# Nanobody variants against 3-dehydroquinate dehydratase

The target was 3-dehydroquinate dehydratase from Bacillus subtilis.

Target sequence: MPHFLILNGPNVNRLGSREPEVFGRQTLTDIETDLFQFAEALHIQLTFFQSNHEGDLIDAIHEAEEQYSGIVLNPGALSHYSYAIRDAVSSISLPVVEVHLSNLYAREEFRHQSVIAPVAKGQIVGLGAEGYKLAVRYLLSQQGGESR

Starting nanobody, numbered sequentially along the chain: QVQLVESGGGLVQAGGSLRLSCAASGLTSSPYSMAWFRRAPGKEREFVAAILPFRDRTYYADSVKGRFTISRDHAKNTVSLQMNSLRPEDTAVYYCAAYPGFSPSEYYDESRYLYWGQGTRVTVSA

Folding the sequences together gives this model.
């Protein structure tokens, strides 16, 4: 049974109350509950991990290599400047799909660049919580044989 | 198919101790957070303690800190709550809860937990 890590960075725990005109009113718990049902329908496992601390995310990325078949990463603003997260992603062999709920290119200019994208498998931007499901479907489609 | 079954509740005199246990079945080998919540008569359910999978971090409500200890036996897939120096106000139904993940900012929020046991009653007499 494939098992993916859904890794959420800073401030994602505030979804539902912050900037609802940008992110909507769906909470992180609402999203995870919906994703859990989606995973059951696909006969896969998801583990959810959210932290506001860069080091927690780095350690989770390092540890993921032995526990999961892929990572869906919403790093929040860390996408735009964290070379530490970039290096953590580069250090593992798992596919990492970067996800952002909002359309970053319609927001402040500093959000237009991701230092993580060049080392990720791909990026999904601006499709709301559906972006998580799309990333999971991609990762599942890449399960091509035995791994570990 | 995930089931959480609490045990170890009962009647104890103030100052005494009890050890609650939560057996989890149907959880795969995935990492998960475990927590204890309680509901006292006439009150809303409140957070008691949590143990998170990432480095086995433990967290406690202020009202139980120093008296209660949460622990996990990874081999038996069980979580325990050692309750010492019990007080009458600790009287409640205690619930085990599980969340397949890690959220150090939200461990106290019952809405984060997907799986719940049916509860075990603890009564602390004066």
């Amino acid at each position: 049974m494939p098992h993916f890590l859904i890794l959420n960075g800073p401030n994602v725990n505030r979804l539902g109350s912050r900037e609802p005109e940008v992110f909507g009113r769906q909470t992180l718990t609402d999203i995870e509950t919906d994703l859990f049902q989606f995973a059951e329908a696909l006969h896969i496992q998801l583990t959810f991990f959210q932290s506001n601390h860069e080091g927690d995310l780095i350690d989770a990325i390092h540890e993921a290599e032995e526990q999961y078949s892929g990572i869906v990463l919403n790093p929040g603003a860390l996408s735009h400047y964290s070379y530490a997260i970039r290096d953590a992603v580069s250090s593992i062999s798992l596919p990492v799909v970067e996800v952002h709920l909002s359309n970053l290119y319609a927001r402040e200019e500093f959000r237009h660049q991701s230092v993580i994208a060049p080392v990720a498998k791909g990026q999904i931007v601006g499709l709301g919580a559906e972006g998580y499901k799309l990333a999971v479907r991609y990762l599942l489609s890449q399960q091509g044989g035995e791994s570990r | 198919q995930v089931q959480l079954v609490e045990s170890g509740g009962g009647l104890v005199q103030a100052g005494g101790s009890l050890r609650l246990s939560c057996a989890a079945s149907g959880l795969t080998s995935s990492p998960y957070s475990m927590a204890w919540f309680r509901r006292a008569p006439g009150k809303e359910r409140e957070f008691v303690a949590a143990i998170l999978p990432f480095r086995d971090r433990t967290y406690y409500a202020d009202s139980v800190k120093g008296r209660f200890t949460i622990s996990r036996d990874h081999a038996k897939n069980t979580v325990s709550l050692q309750m010492n120096s019990l007080r009458p106000e600790d009287t409640a139904v205690y619930y085990c809860a599980a969340y397949p993940g890690f959220s150090p900012s939200e461990y106290y929020d019952e809405s984060r937990y997907l799986y719940w046991g049916q509860g075990t009653r603890v009564t602390v007499s004066a």

All structures and outcomes below reflect computed predictions of the interface, not laboratory measurements.

## 1. P104A and S105D

The variant with P104A and S105D was predicted to behave as a compromised binder relative to the start. Neither design could be placed reliably on the target, so contacts could not explain the effect of these CDR3 changes. The start remained the current lead.

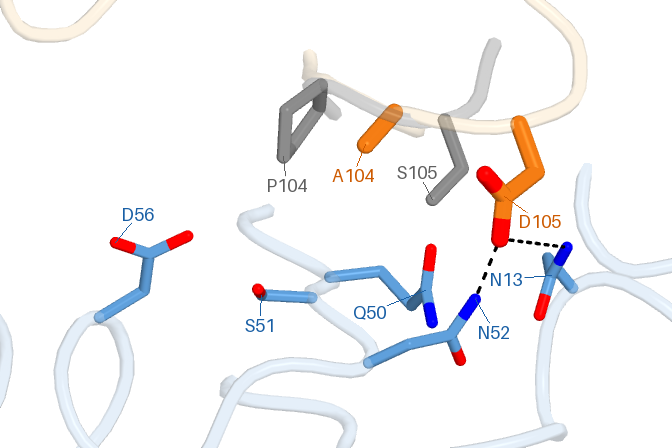
P104A and S105D (old side chains gray, new orange) with target N13, Q50, S51, N52 and D56 (blue). Here and below, any dashes link polar atoms that lie close in one sampled model; the text counts only contacts that most of the models share.

## 2. L114V

With L114V in place, predicted binding was weaker than for the current lead. Shortening this CDR3 side chain left the binding mode unresolved, and the change was discarded without a structural explanation.

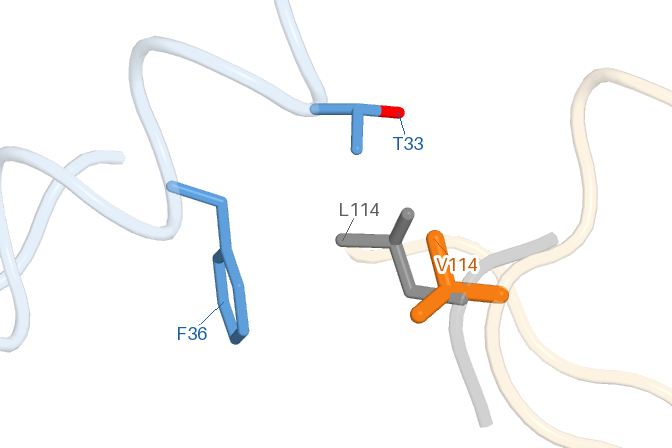
L114V with target T33 and F36.

## 3. P53A and S105D

The effect of P53A and S105D on predicted binding was strongly positive. A well-defined pose emerged, in which D105 in CDR3 hydrogen-bonded to target N52, while A53 in CDR2 made no consistent contact. Removing the proline may have relaxed CDR2, but neither change could be credited alone. Both entered the current lead.

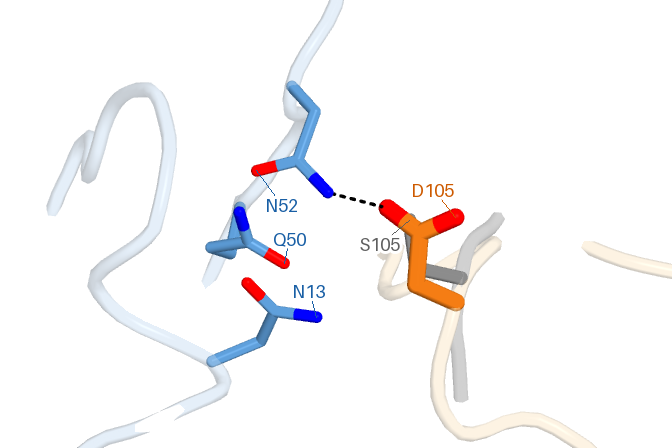
S105D with target N13, Q50 and N52.

## 4. R112E

The R112E variant was dropped, with far worse predicted binding. In CDR3, R112 had rested against target L28, hydrogen-bonded to T29 and formed a salt bridge with E32. With glutamate, no reliable pose remained, plausibly because a negative charge now faced target E32.

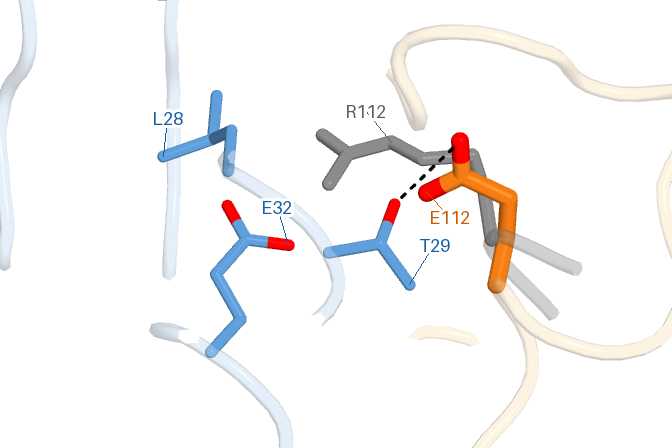
R112E with target L28, T29 and E32.

## 5. S103T and R112K

Modelling suggested that S103T with R112K left affinity far lower than before. The pose became uncertain, and both CDR3 changes were rejected. Lysine preserved the charge but may have failed to reproduce arginine's bonds to target T29 and E32. However, the extra methyl at position 103, where serine had only grazed target Q50, could also have been responsible.

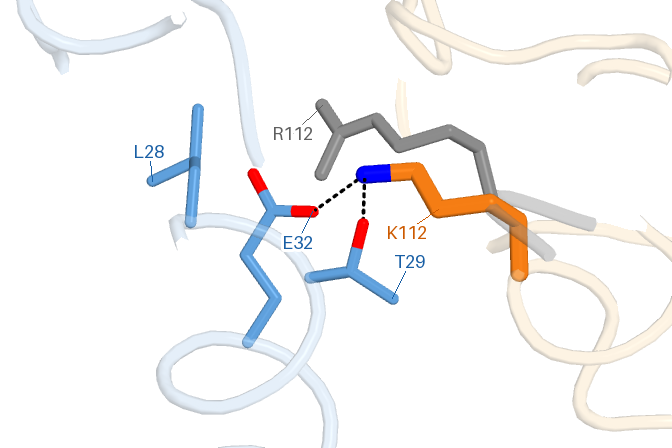
R112K with target L28, T29 and E32.

## 6. P104A

As a variant of the current lead, P104A was a far weaker predicted binder and was set aside. This CDR3 proline had lain against target S51, and the alanine variant had no dependable pose. The rigid ring may have supported the loop's shape in this sequence.

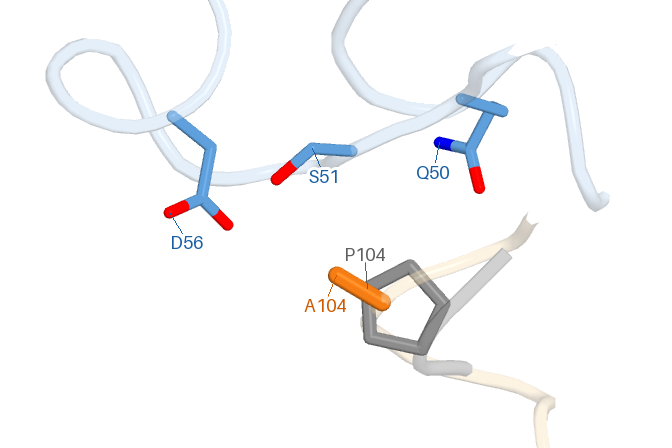
P104A with target Q50, S51 and D56.

## 7. F102V and P104A

The variant with F102V and P104A behaved as an improved binder in the prediction and became the current lead. In CDR3, F102 had contacted target F49 and D56 and paired its backbone with those of F48 and Q50. V102 only brushed the target, while A104 took up backbone pairing with target Q50 and packed against F49 and S51.

The pose shifted: binder S29 gained hydrogen bonds to target E40 and Q45, and binder F54 and R55 lost contact with target D59. The value of A104 thus appeared to depend on residue 102, although F102V was not tested alone.

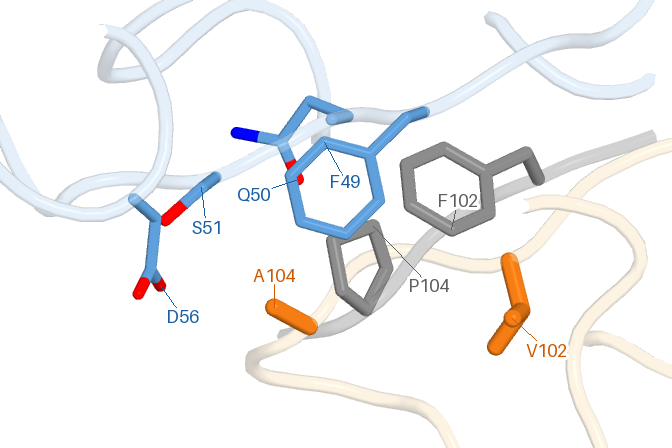
F102V and P104A, with the old binder superposed on the new pose, and target F49, Q50, S51 and D56.

## 8. P100V

With P100V in place, modelled binding was slightly stronger, and the change was retained. Both residues at this CDR3 position packed against target E32, F36 and F48. The small gain may have been indirect, since neighboring binder Y99 acquired hydrogen bonds to target T33 and the T29 backbone.

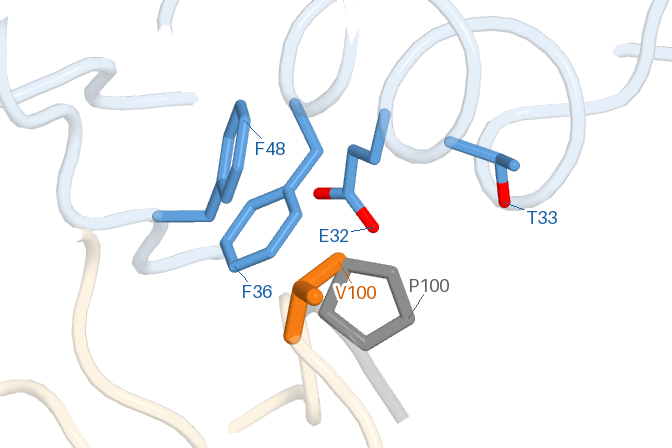
P100V with target E32, T33, F36 and F48.

## 9. Y99V

The computed effect of Y99V on binding was positive, and it joined the current lead. Valine gave up the tyrosine's hydrogen bonds and kept only marginal contact with target T29, but adjacent V100 gained packing against target T33. A smaller residue may have let this part of CDR3 settle more closely.

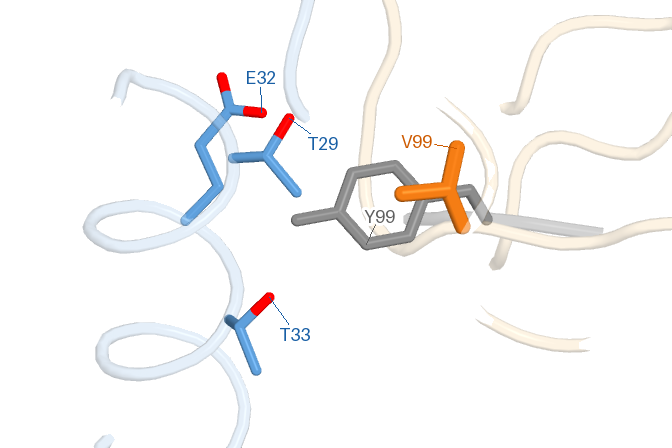
Y99V with target T29, E32 and T33.

## 10. S29Q

The S29Q variant brought no predicted gain or loss and was not kept. In CDR1, glutamine preserved the backbone hydrogen bonds to target E40 and Q45 and also reached M1 and H43. Losses elsewhere, including binder V100 against target T33, may have offset the additions.

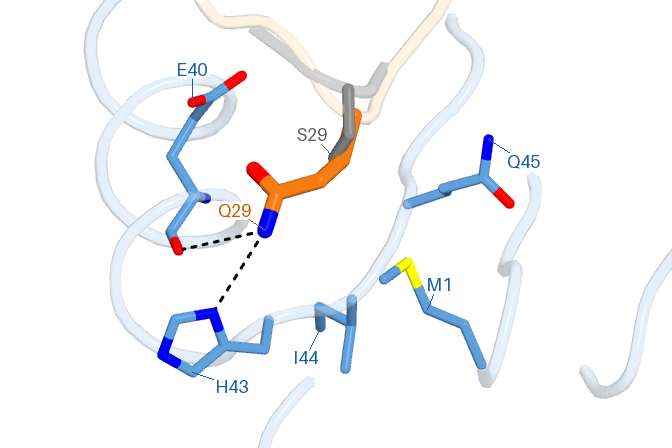
S29Q with target M1, E40, H43, I44 and Q45.

## 11. S103N

The model suggested that S103N lowered affinity, and serine was retained. Its hydrogen bond from CDR3 to target Q50 gave way to simple packing, and CDR2 lost contacts with target F49 and Y68. The longer amide apparently fitted less well than the small hydroxyl.

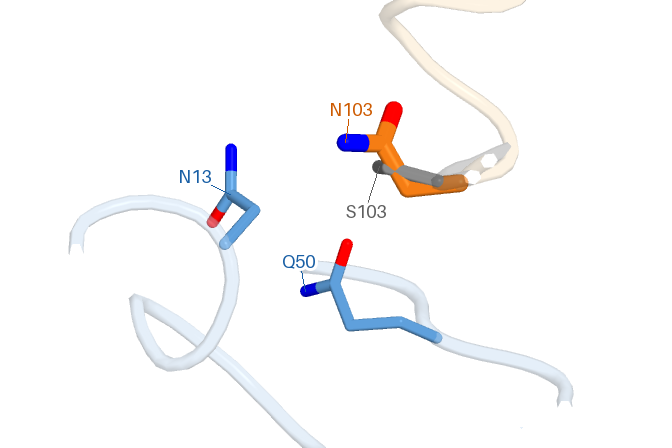
S103N with target N13 and Q50.

## 12. E106H

Relative to the current lead, E106H was a weaker predicted binder and was discarded. Both CDR3 residues touched and hydrogen-bonded to target N13, so local contacts did not explain the decline. Elsewhere, binder R57 and V100 lost packing against target F49 and T33, respectively.

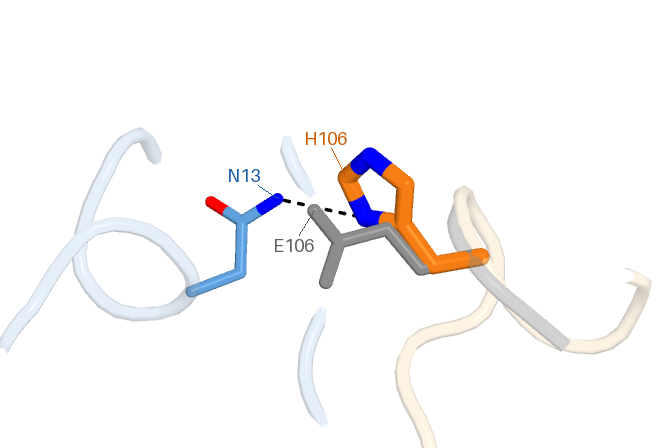
E106H with target N13.

## 13. R55K and V99Q

The variant with R55K and V99Q was modelled as a compromised binder and was rejected. In CDR2, lysine kept the salt bridge to target E66 but lost Q67, while Q99 in CDR3 gained a hydrogen bond to target T33. Binder S29 lost its bonds to target E40. Neither change could be blamed individually.

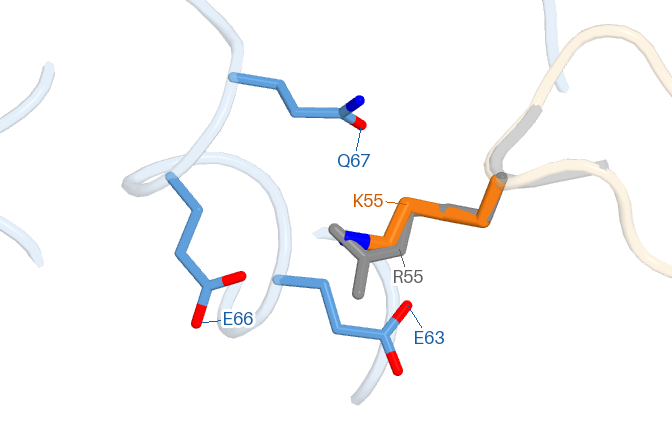
R55K with target E63, E66 and Q67.

## 14. F54Y and G101L

With F54Y and G101L in place, predicted binding was far weaker, and neither was kept. In CDR2, tyrosine retained most of the phenylalanine's packing, losing target Y68 and hydrogen-bonding to E63. In CDR3, leucine contacted target L28, E32, F48, F49 and Q50, where glycine had scarcely touched the surface. Crowding there was plausible, as was a cost from adding a hydroxyl to a largely nonpolar patch.

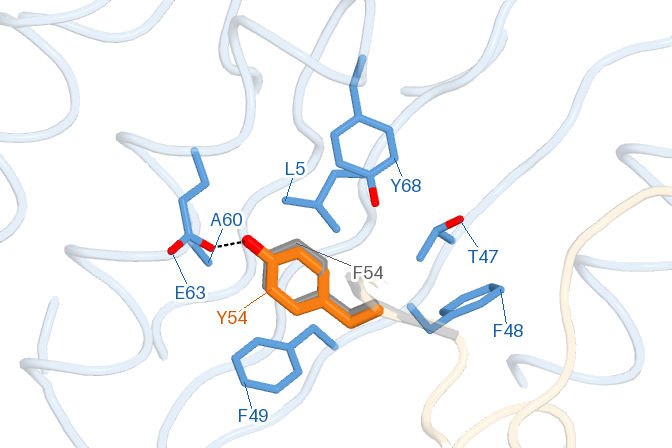
F54Y with target L5, T47, F48, F49, A60, E63 and Y68.

## 15. V99S

The effect of V99S on predicted binding was neutral, so valine stayed. Both side chains only skimmed target T29. Together with the gain on replacing tyrosine, this suggested that small size mattered more than polarity at this CDR3 position.

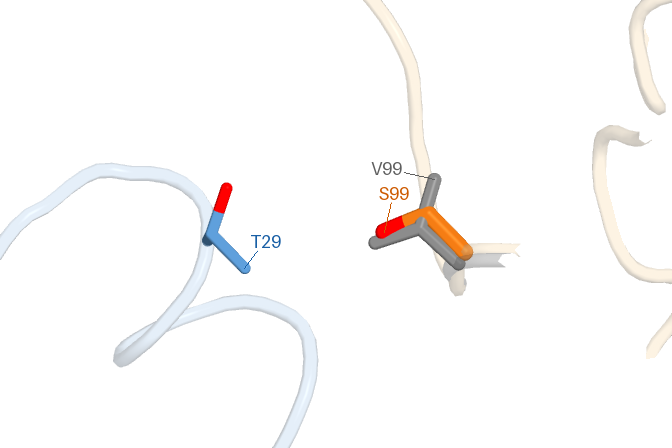
V99S with target T29.

## 16. D105G

The D105G variant showed neither gain nor loss in computed binding and was not adopted. Glycine gave up the aspartate's hydrogen bonds to target N52 and H53 and made no lasting contact. These CDR3 bonds seemed dispensable in the current lead, for reasons the contacts did not reveal.

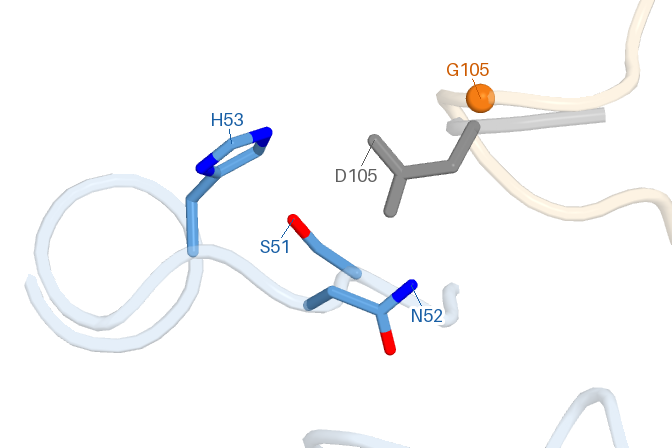
D105G with target S51, N52 and H53.

## 17. Y32L and R55G

Modelling suggested that Y32L with R55G left affinity about where it was, and the current lead stood. In CDR1, leucine contacted target F36 as tyrosine had. In CDR2, glycine lost the arginine's contacts with target E63, E66 and Q67. The salt bridge to E66 may have contributed little, unless the changes compensated for each other.

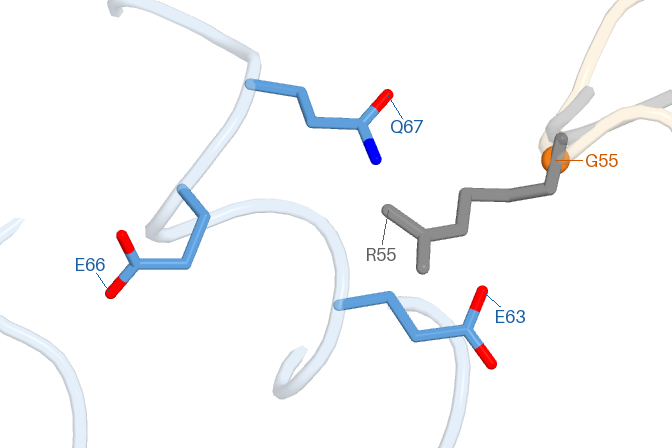
R55G with target E63, E66 and Q67.

## 18. R55N and S103T

Compared with the current lead, the design with R55N and S103T was a weaker predicted binder and was dropped. In CDR2, N55 replaced the salt bridge to target E66 with hydrogen bonds to E63 and Y68. In CDR3, T103 touched target Q50 without the serine's hydrogen bond, echoing S103N.

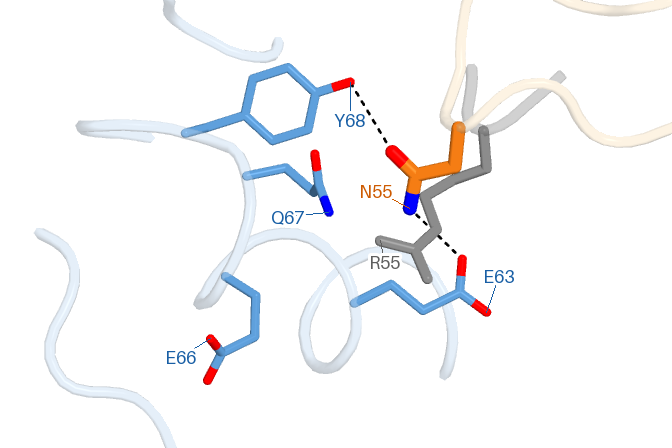
R55N with target E63, E66, Q67 and Y68.

## 19. R55N

Variant R55N was predicted to behave as a binder equivalent to the current lead, which was retained. Asparagine hydrogen-bonded to target E63, and losing the salt bridge to E66 had no evident cost. This pointed to S103T as the likely liability in the preceding design.

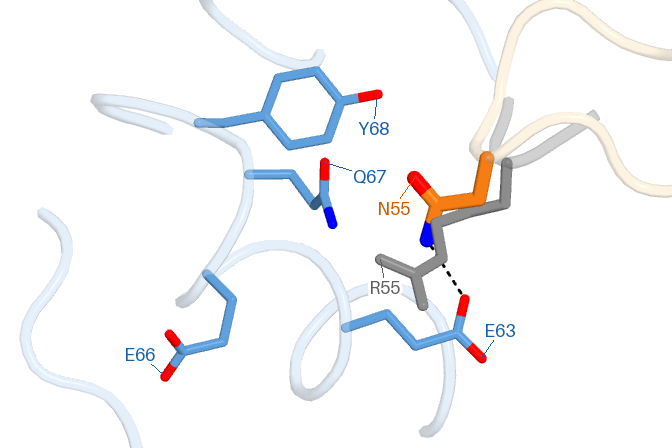
R55N with target E63, E66, Q67 and Y68.

## Overall best design and target preferences

Design 9 was the overall best, with a confidently modelled interface and far better predicted binding than the start. It carried P53A, Y99V, P100V, F102V, P104A and S105D.

Final sequence: QVQLVESGGGLVQAGGSLRLSCAASGLTSSPYSMAWFRRAPGKEREFVAAILAFRDRTYYADSVKGRFTISRDHAKNTVSLQMNSLRPEDTAVYYCAAVVGVSADEYYDESRYLYWGQGTRVTVSA

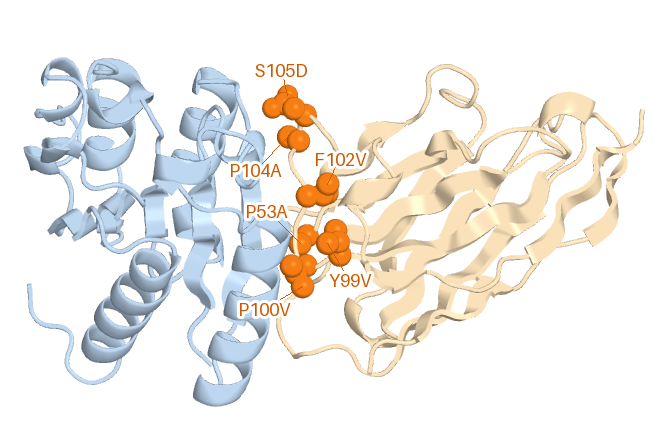
The final complex, with the target pale blue, the binder pale orange and side chains differing from the start as orange spheres.

The predictions favored nonpolar packing around the target's aromatic residues: binder V100 against target F36 and F48, binder Y32 against target F36, and binder L52, F54 and A104 around target F49. They also favored serine at binder position 103 for its hydrogen bond to target Q50, and glutamate over histidine at 106, beside target N13. The backbones of binder S29 and A104 supplied further hydrogen bonds. Small side chains suited binder position 99, whereas the side-chain contacts of binder R55 and D105 appeared optional.

The predictions disfavored asparagine and probably threonine at binder position 103, F54Y combined with G101L, and P104A while F102 remained. In the earlier pose, they also strongly disfavored an acidic residue at binder position 112, opposite target E32. Overall, the fit of CDR3 appeared to matter more than additional contacts.